The target is a T9SS C-terminal target domain-containing protein from Ignavibacteria.

Target sequence: MQFEFALEQNYPNPFNPVTTINFTLPNVGTTHELSQQAKLTVYNLLGQEVRTLVNEAKPAGSYQIQFDASDLPSGIYFYSLTYGNHIQTRKLALLK

Starting nanobody, numbered sequentially along its chain: EVQLQASGGGFVQPGGSLRLSCAASGSTDGVDAIGWFRQAPGKEREFVSAIEVSEDSTSYYADSVKGRFTISRDNSKNTVYLQMNSLRAEDTATYYCAPIRIEGFPKGPRYWGQGTQVTVSS

The two are predicted to dock like this:
Amino acid sequence: MQFEFALEQNYPNPFNPVTTINFTLPNVGTTHELSQQAKLTVYNLLGQEVRTLVNEAKPAGSYQIQFDASDLPSGIYFYSLTYGNHIQTRKLALLK
Amino acid sequence: EVQLQASGGGFVQPGGSLRLSCAASGSTDGVDAIGWFRQAPGKEREFVSAIEVSEDSTSYYADSVKGRFTISRDNSKNTVYLQMNSLRAEDTATYYCAPIRIEGFPKGPRYWGQGTQVTVSS
């Protein structure tokens, strides 16, 4: 089974105070199922990390995580997924 | 590279209004939104408002300014405005406009320029 690296837009967006993030991690190597470190981090507009949602080795596949932002102020945030050489960042809007 | 110039600050009585301008020059490649931020003496810089540079021009506001401030964009003049109504003493700060970029890792601290002073006092 082949997976491609993808970070989906969170839903709902804007959100209050819980949203869902779906992402897909690609196959690592050519001969068997391997894992690499997946990191999914939320940043404020000043570039400061405010939450780490995922920070662990994960094999290729499709994943879903919930982000509860009840302790954060309303505003724009970025969430960034890294996996090996792959990186993608998207914007989310918290409207309390 | 984009250059942003904030202007329009001044002294105003509580309940008054001011309109800030953020004029853009240079390349806007890679800029996803233009944001207003403010910093009062002894406090951390905080988000005020932002507008996307896309055709939809979606606008965002900090809770403390919703209903009082309105951000807008005039594409013909490459300028973003912040209309500040019902001003309060706590709105006193230096106001900055800055480009917001989503690409890659979030960028670290960026040049903020000189900003424009808003003082709300009786």

All structures and binding effects described here are computed predictions, not laboratory measurements.

Step 1. In the A33→V + I102→V variant, predicted binding is far stronger than in the starting design. In the binder's CDR1 loop, A33 has no steady contact, whereas V33 rests against target I76. In CDR3, V102 keeps the isoleucine's contacts with target F78, T89 and K91. Elsewhere, binder Y60 and P109 gain contacts, while binder D63 loses a hydrogen bond to target S74. Filling a hydrophobic gap beside I76 is a plausible reason for the gain, but neither substitution can be credited alone. Both go forward as the baseline.

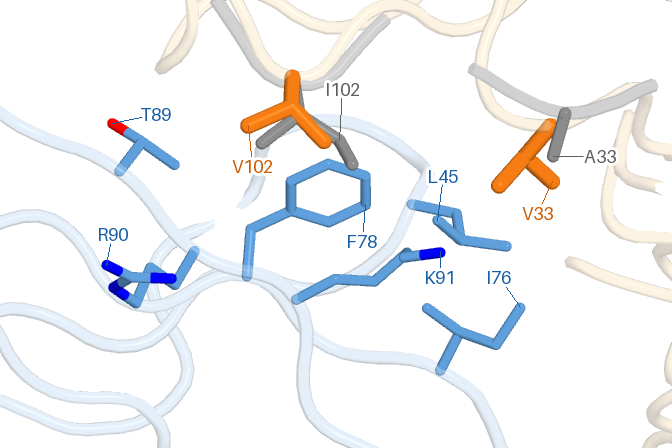
A33→V + I102→V near target I76, F78, T89 and K91, with old side chains in gray, new ones in orange and target residues in blue. These views use one predicted model apiece and draw its polar contacts as dashes; the text goes by what most predictions agree on, which may be fewer bonds.

Step 2. With R101→K + F105→L, both in CDR3, computed binding comes out about equal to the baseline. Binder R101 only grazes target F78, and lysine finds no steady partner. F105 lies against target Y43, G47 and F78, while leucine settles on target I87 instead. One hydrophobic contact may compensate for another, and the baseline stands.

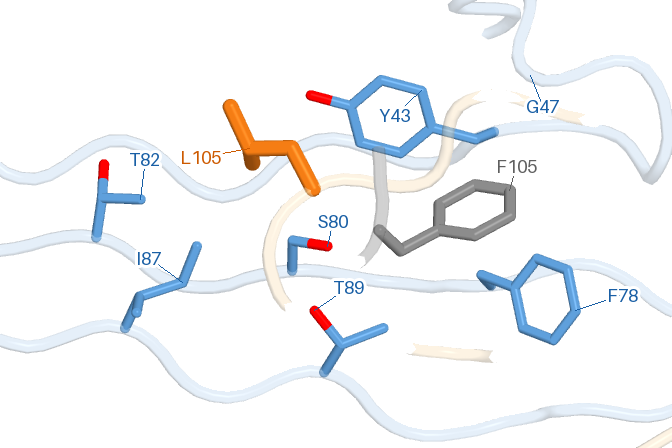
F105→L among target Y43, G47, F78 and I87.

Step 3. Given I100→V, the model expects essentially unaltered binding. Valine is a carbon smaller, yet this CDR3 residue still meets target L45 and F78, so the extra carbon seems dispensable. We keep I100.

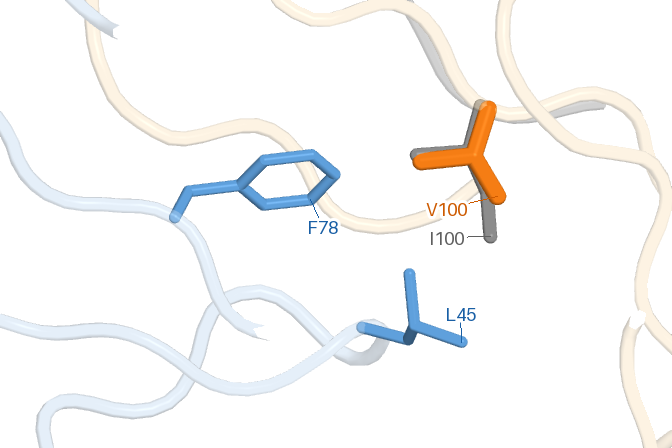
I100→V beside target L45 and F78.

Step 4. If we introduce V33→R + V102→R, we see far looser predicted binding. The valines cover target I76, F78, T89 and K91, but with arginines the binder cannot be placed reliably. Long, charged side chains probably suit these snug sites poorly, especially near the positive K91, though we cannot divide the blame. Both valines stay.

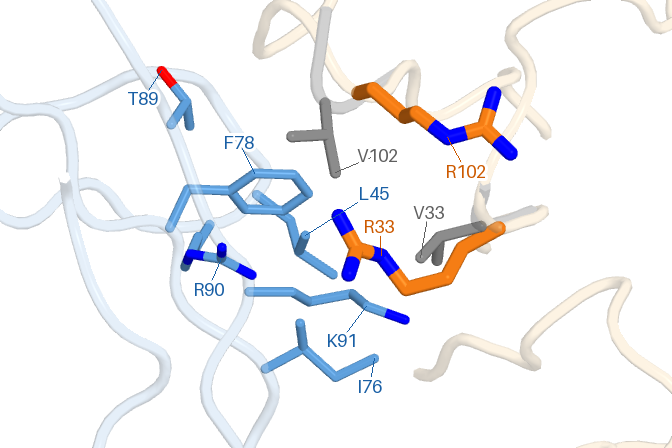
V33→R + V102→R laid onto the earlier pose, near target I76, F78, T89 and K91.

Step 5. With F105→D applied, binding is predicted to be roughly maintained. Aspartate gives up the ring's contacts with target Y43, G47 and F78 and only brushes target I87. Meanwhile, binder E103 and G104 gain backbone hydrogen bonds to target T89 and S80, respectively, which suggests that the loop rearranges to offset the loss. The baseline is unchanged.

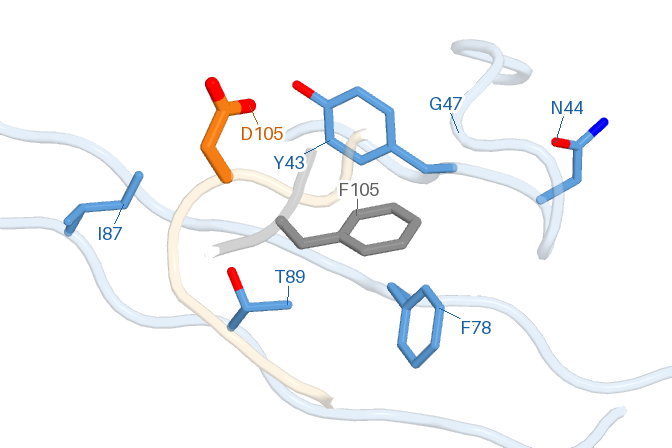
F105→D near target Y43, G47, F78 and I87.

Step 6. In the I100→G variant, modelled binding is far weaker than in the baseline. Glycine has no side chain and hardly reaches target L45 and F78, which isoleucine presses against. Although trimming to valine is tolerated, removing everything probably leaves a cavity over this hydrophobic patch. We discard the substitution.

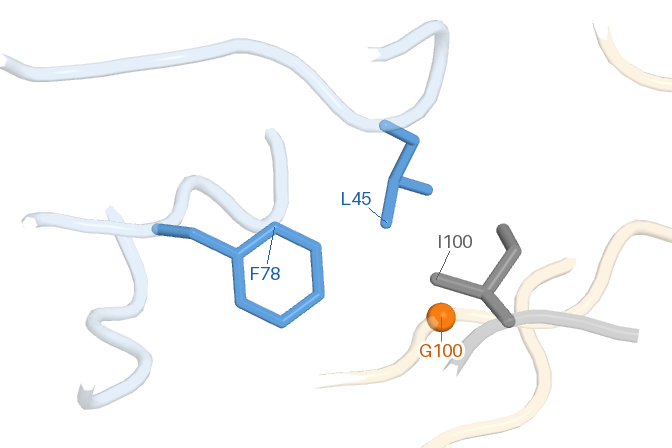
I100→G beside target L45 and F78.

Step 7. With V33→Y + G108→V, predicted binding comes out far weaker than for the baseline. Position 33 leaves target I76 for target L45 and F78. In CDR3, V108 leans on target L46, which glycine only skims. The whole binder shifts, and its framework loses the contacts of F37 with target L45 and of Y60 with target G75 and A93. The bulky tyrosine may force this movement, but its effect is not isolated. Neither substitution is kept.

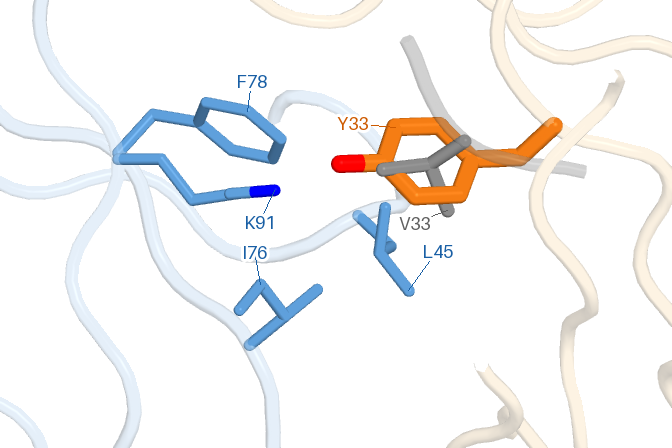
V33→Y near target L45, I76, F78 and K91.

Step 8. Given F105→L alone, the model expects binding much like the baseline's. As in step 2, leucine trades target Y43, G47 and F78 for target I87. An aromatic ring appears optional here, but with no clear gain, F105 stays.

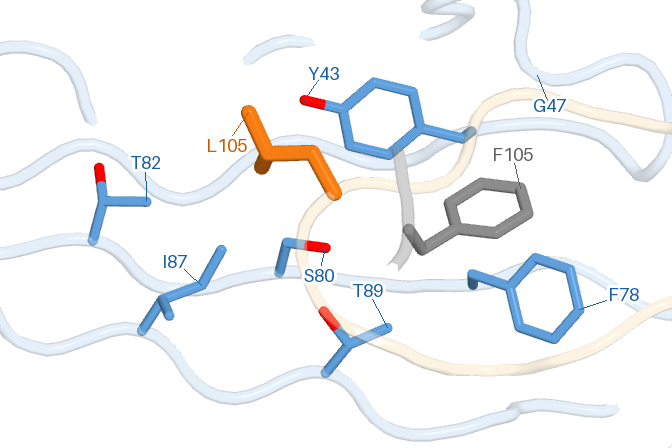
F105→L with target Y43, G47, F78 and I87.

Step 9. If we introduce A50→R, the prediction is far looser binding. In CDR2, A50 lightly touches target L45 and I76, and with arginine no dependable pose emerges. There is probably neither room for a long side chain nor a partner for its charge. We keep alanine.

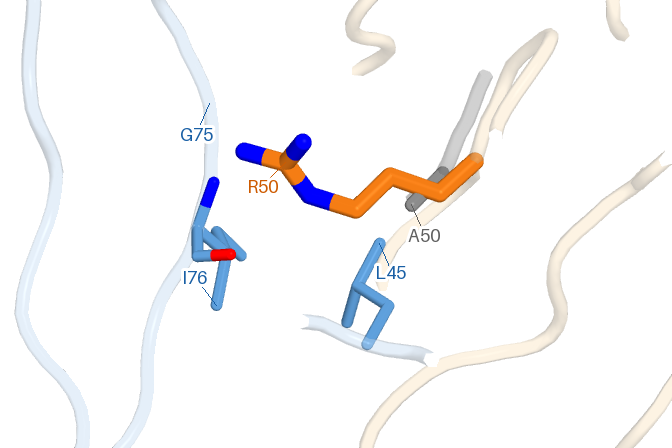
A50→R near target L45, G75 and I76.

Step 10. With A50→V applied, expected binding is about maintained. Valine sits more fully against target L45 and I76 than alanine does, while binder P109 loses target L46. A small hydrophobic addition seems to fit, but closer local contact need not improve the whole interface. The baseline holds.

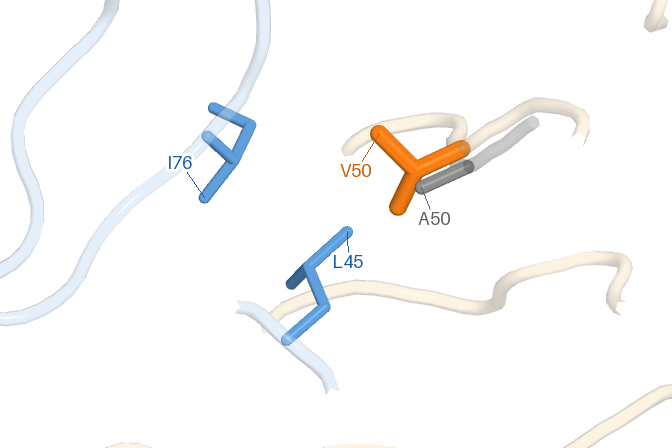
A50→V beside target L45 and I76.

Step 11. In the R101→K variant, predicted binding is about as strong as in the baseline. Both side chains are positive and both merely graze target F78, so the exchange probably alters little that the target encounters. R101 remains.

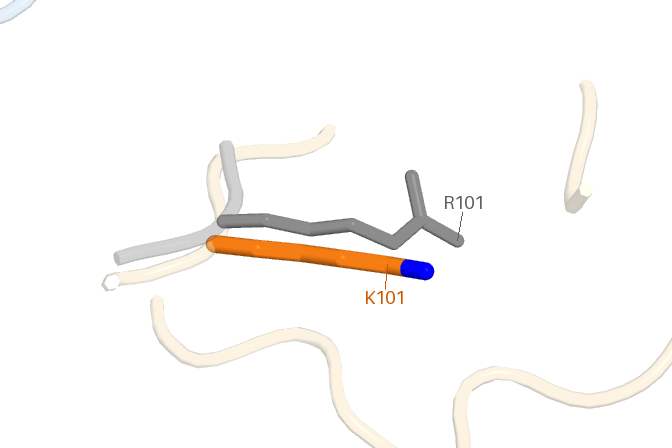
R101→K, with no target residue close enough to draw.

Step 12. With V102→D, computed binding comes out weaker than for the baseline. Valine's firm contacts with target F78, T89 and K91 all become marginal. We might expect aspartate to pair with K91, but no such salt bridge appears. The site seems to prefer a nonpolar group, and it helps to remember that much of a lysine side chain is hydrocarbon. We retain V102.

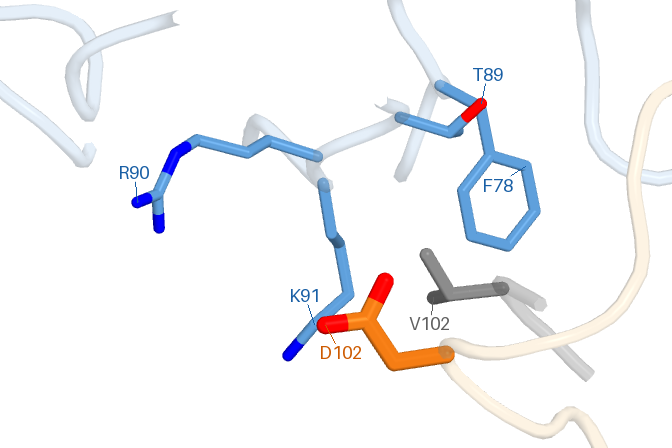
V102→D near target F78, T89, R90 and K91.

Step 13. Given V33→W, the model expects greatly diminished binding. Valine fits against target I76, whereas tryptophan leaves the binder without a trustworthy placement. This time position 33 changes alone, which supports the idea that excess bulk also hurts the arginine and tyrosine variants. V33 stays.

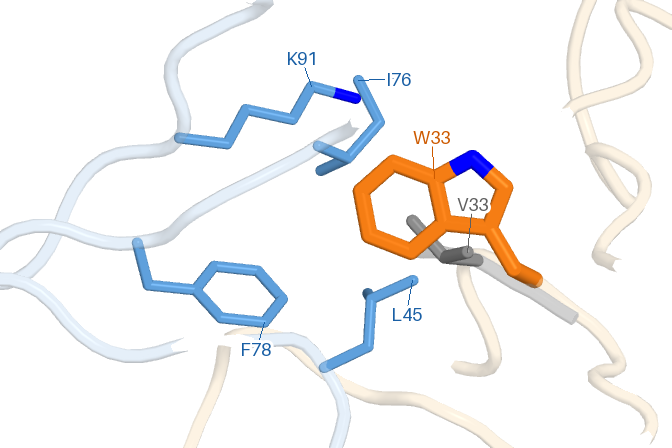
V33→W near target L45, I76, F78 and K91.

Step 14. If we introduce G108→R, we see tighter predicted binding. Glycine skims target L45, L46 and G47, yet arginine makes no steady contact at all. The changes lie nearby: binder R110 gains a hydrogen bond to the backbone of target L45, and binder P109 leaves target L46. Replacing a flexible glycine may favor a loop shape that presents R110 to the target. This variant becomes the baseline.

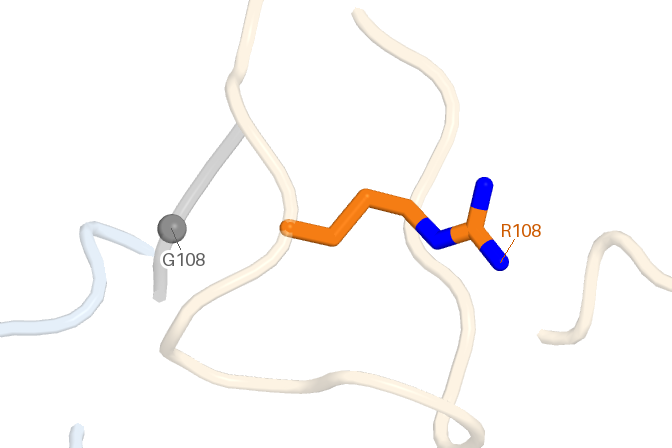
G108→R, with the old binder laid onto the new pose and no target residue close enough to draw.

Step 15. With I100→T applied, binding is predicted to be enhanced. Threonine preserves the contacts with target L45 and F78. Binder V33 now also reaches target L45, and binder R110 adds a hydrogen bond to the backbone of target L46, although binder F105 and W112 lose target Y43 and L46, respectively. A compact, branched residue may let its neighbors settle closer. Similarly sized valine gives no gain on the earlier baseline, so the hydroxyl or the presence of R108 may matter, and the contacts do not tell us which. T100 joins the baseline.

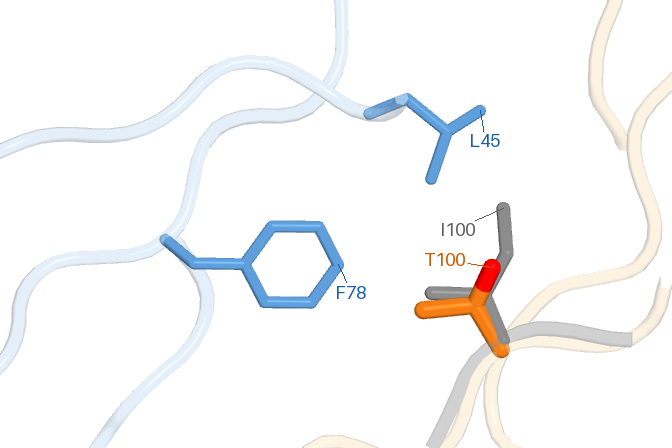
I100→T beside target L45 and F78.

Step 16. In the A50→F variant, modelled binding is far weaker than in the baseline. The ring lies against target L45, G75 and I76, where alanine makes little contact, but binder V33 loses its hold on I76. Since valine is tolerated at position 50 and arginine is not, crowding is the likely problem, even for a hydrophobic residue. A50 stays.

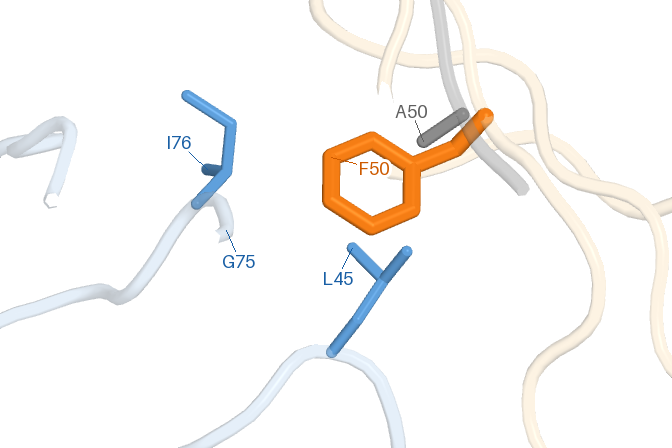
A50→F near target L45, G75 and I76.

Step 17. With R110→N, predicted binding comes out weaker than for the baseline. This CDR3 arginine hydrogen-bonds to the backbone of target L45 and L46, while asparagine has no steady contact, probably because it is too short. Binder F105 and W112 regain target Y43 and L46, apparently without making up the loss. We keep R110.

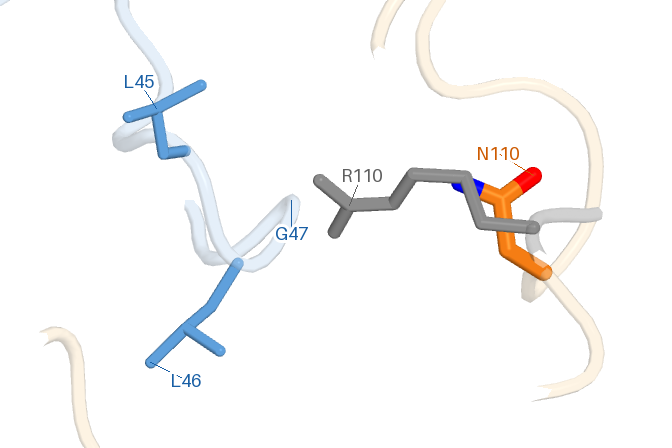
R110→N near target L45, L46 and G47.

Step 18. Given T100→Y + F105→V, the model expects sharply diminished binding. Tyrosine still meets target L45 and F78 and hydrogen-bonds to the L45 backbone, but binder R110 loses its bonds to target L45 and L46. Position 105 moves from target L45, G47 and F78 to target Y43 and I87, and its backbone hydrogen bond to target T89 passes to binder G104. Given the earlier tolerance at 105, tyrosine displacing R110 is a reasonable but unproven explanation. Neither substitution is kept.

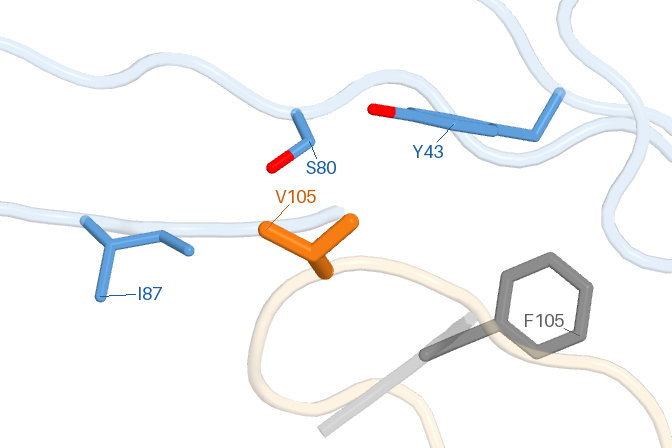
F105→V near target Y43, S80 and I87, with the old binder laid onto the new pose.

The best design overall is the baseline from step 15, carrying A33→V + I100→T + I102→V + G108→R. It is predicted to bind far better than the start, with moderate confidence in the modelled interface.

Final sequence: EVQLQASGGGFVQPGGSLRLSCAASGSTDGVDVIGWFRQAPGKEREFVSAIEVSEDSTSYYADSVKGRFTISRDNSKNTVYLQMNSLRAEDTATYYCAPTRVEGFPKRPRYWGQGTQVTVSS

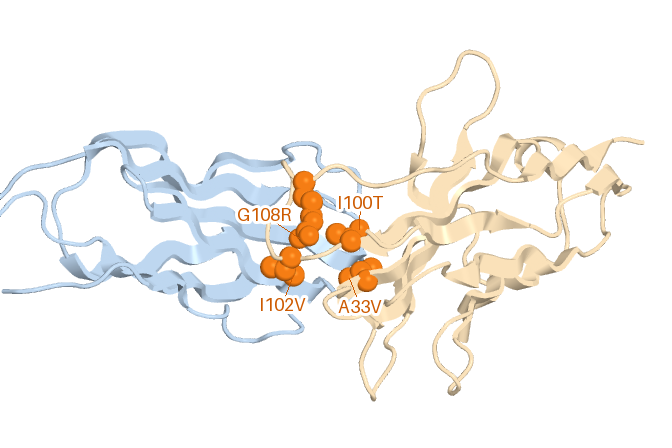
The whole final complex, with the target in pale blue, the binder in pale orange and the side chains that differ from the start as orange spheres.

The predictions favor a binder that covers the target's hydrophobic L45, I76 and F78 with compact side chains. On the binder, that means valine at 33 and 102, alanine or valine at 50, and a modest branched residue at 100, with threonine favored alongside R108. Around this center, binder framework residues F37, R45 and F47 enclose the target's L45–L46 loop, binder Y60 covers target G75, I76, A93 and L95, and binder E52 forms a salt bridge with target K91. No step varies these supporting residues.

In CDR3, the predictions favor a long hydrogen-bond donor, arginine, at 110 to reach the backbone of target L45 and L46, and arginine over glycine at 108, probably for an indirect effect on the loop. Binder position 105 contacts the target but tolerates leucine or aspartate, and 101 accepts lysine. What the predictions disfavor is a large side chain at 33 or 50, a charge at 102, shortening 110 to asparagine, and glycine or, less certainly, a bulky ring at 100.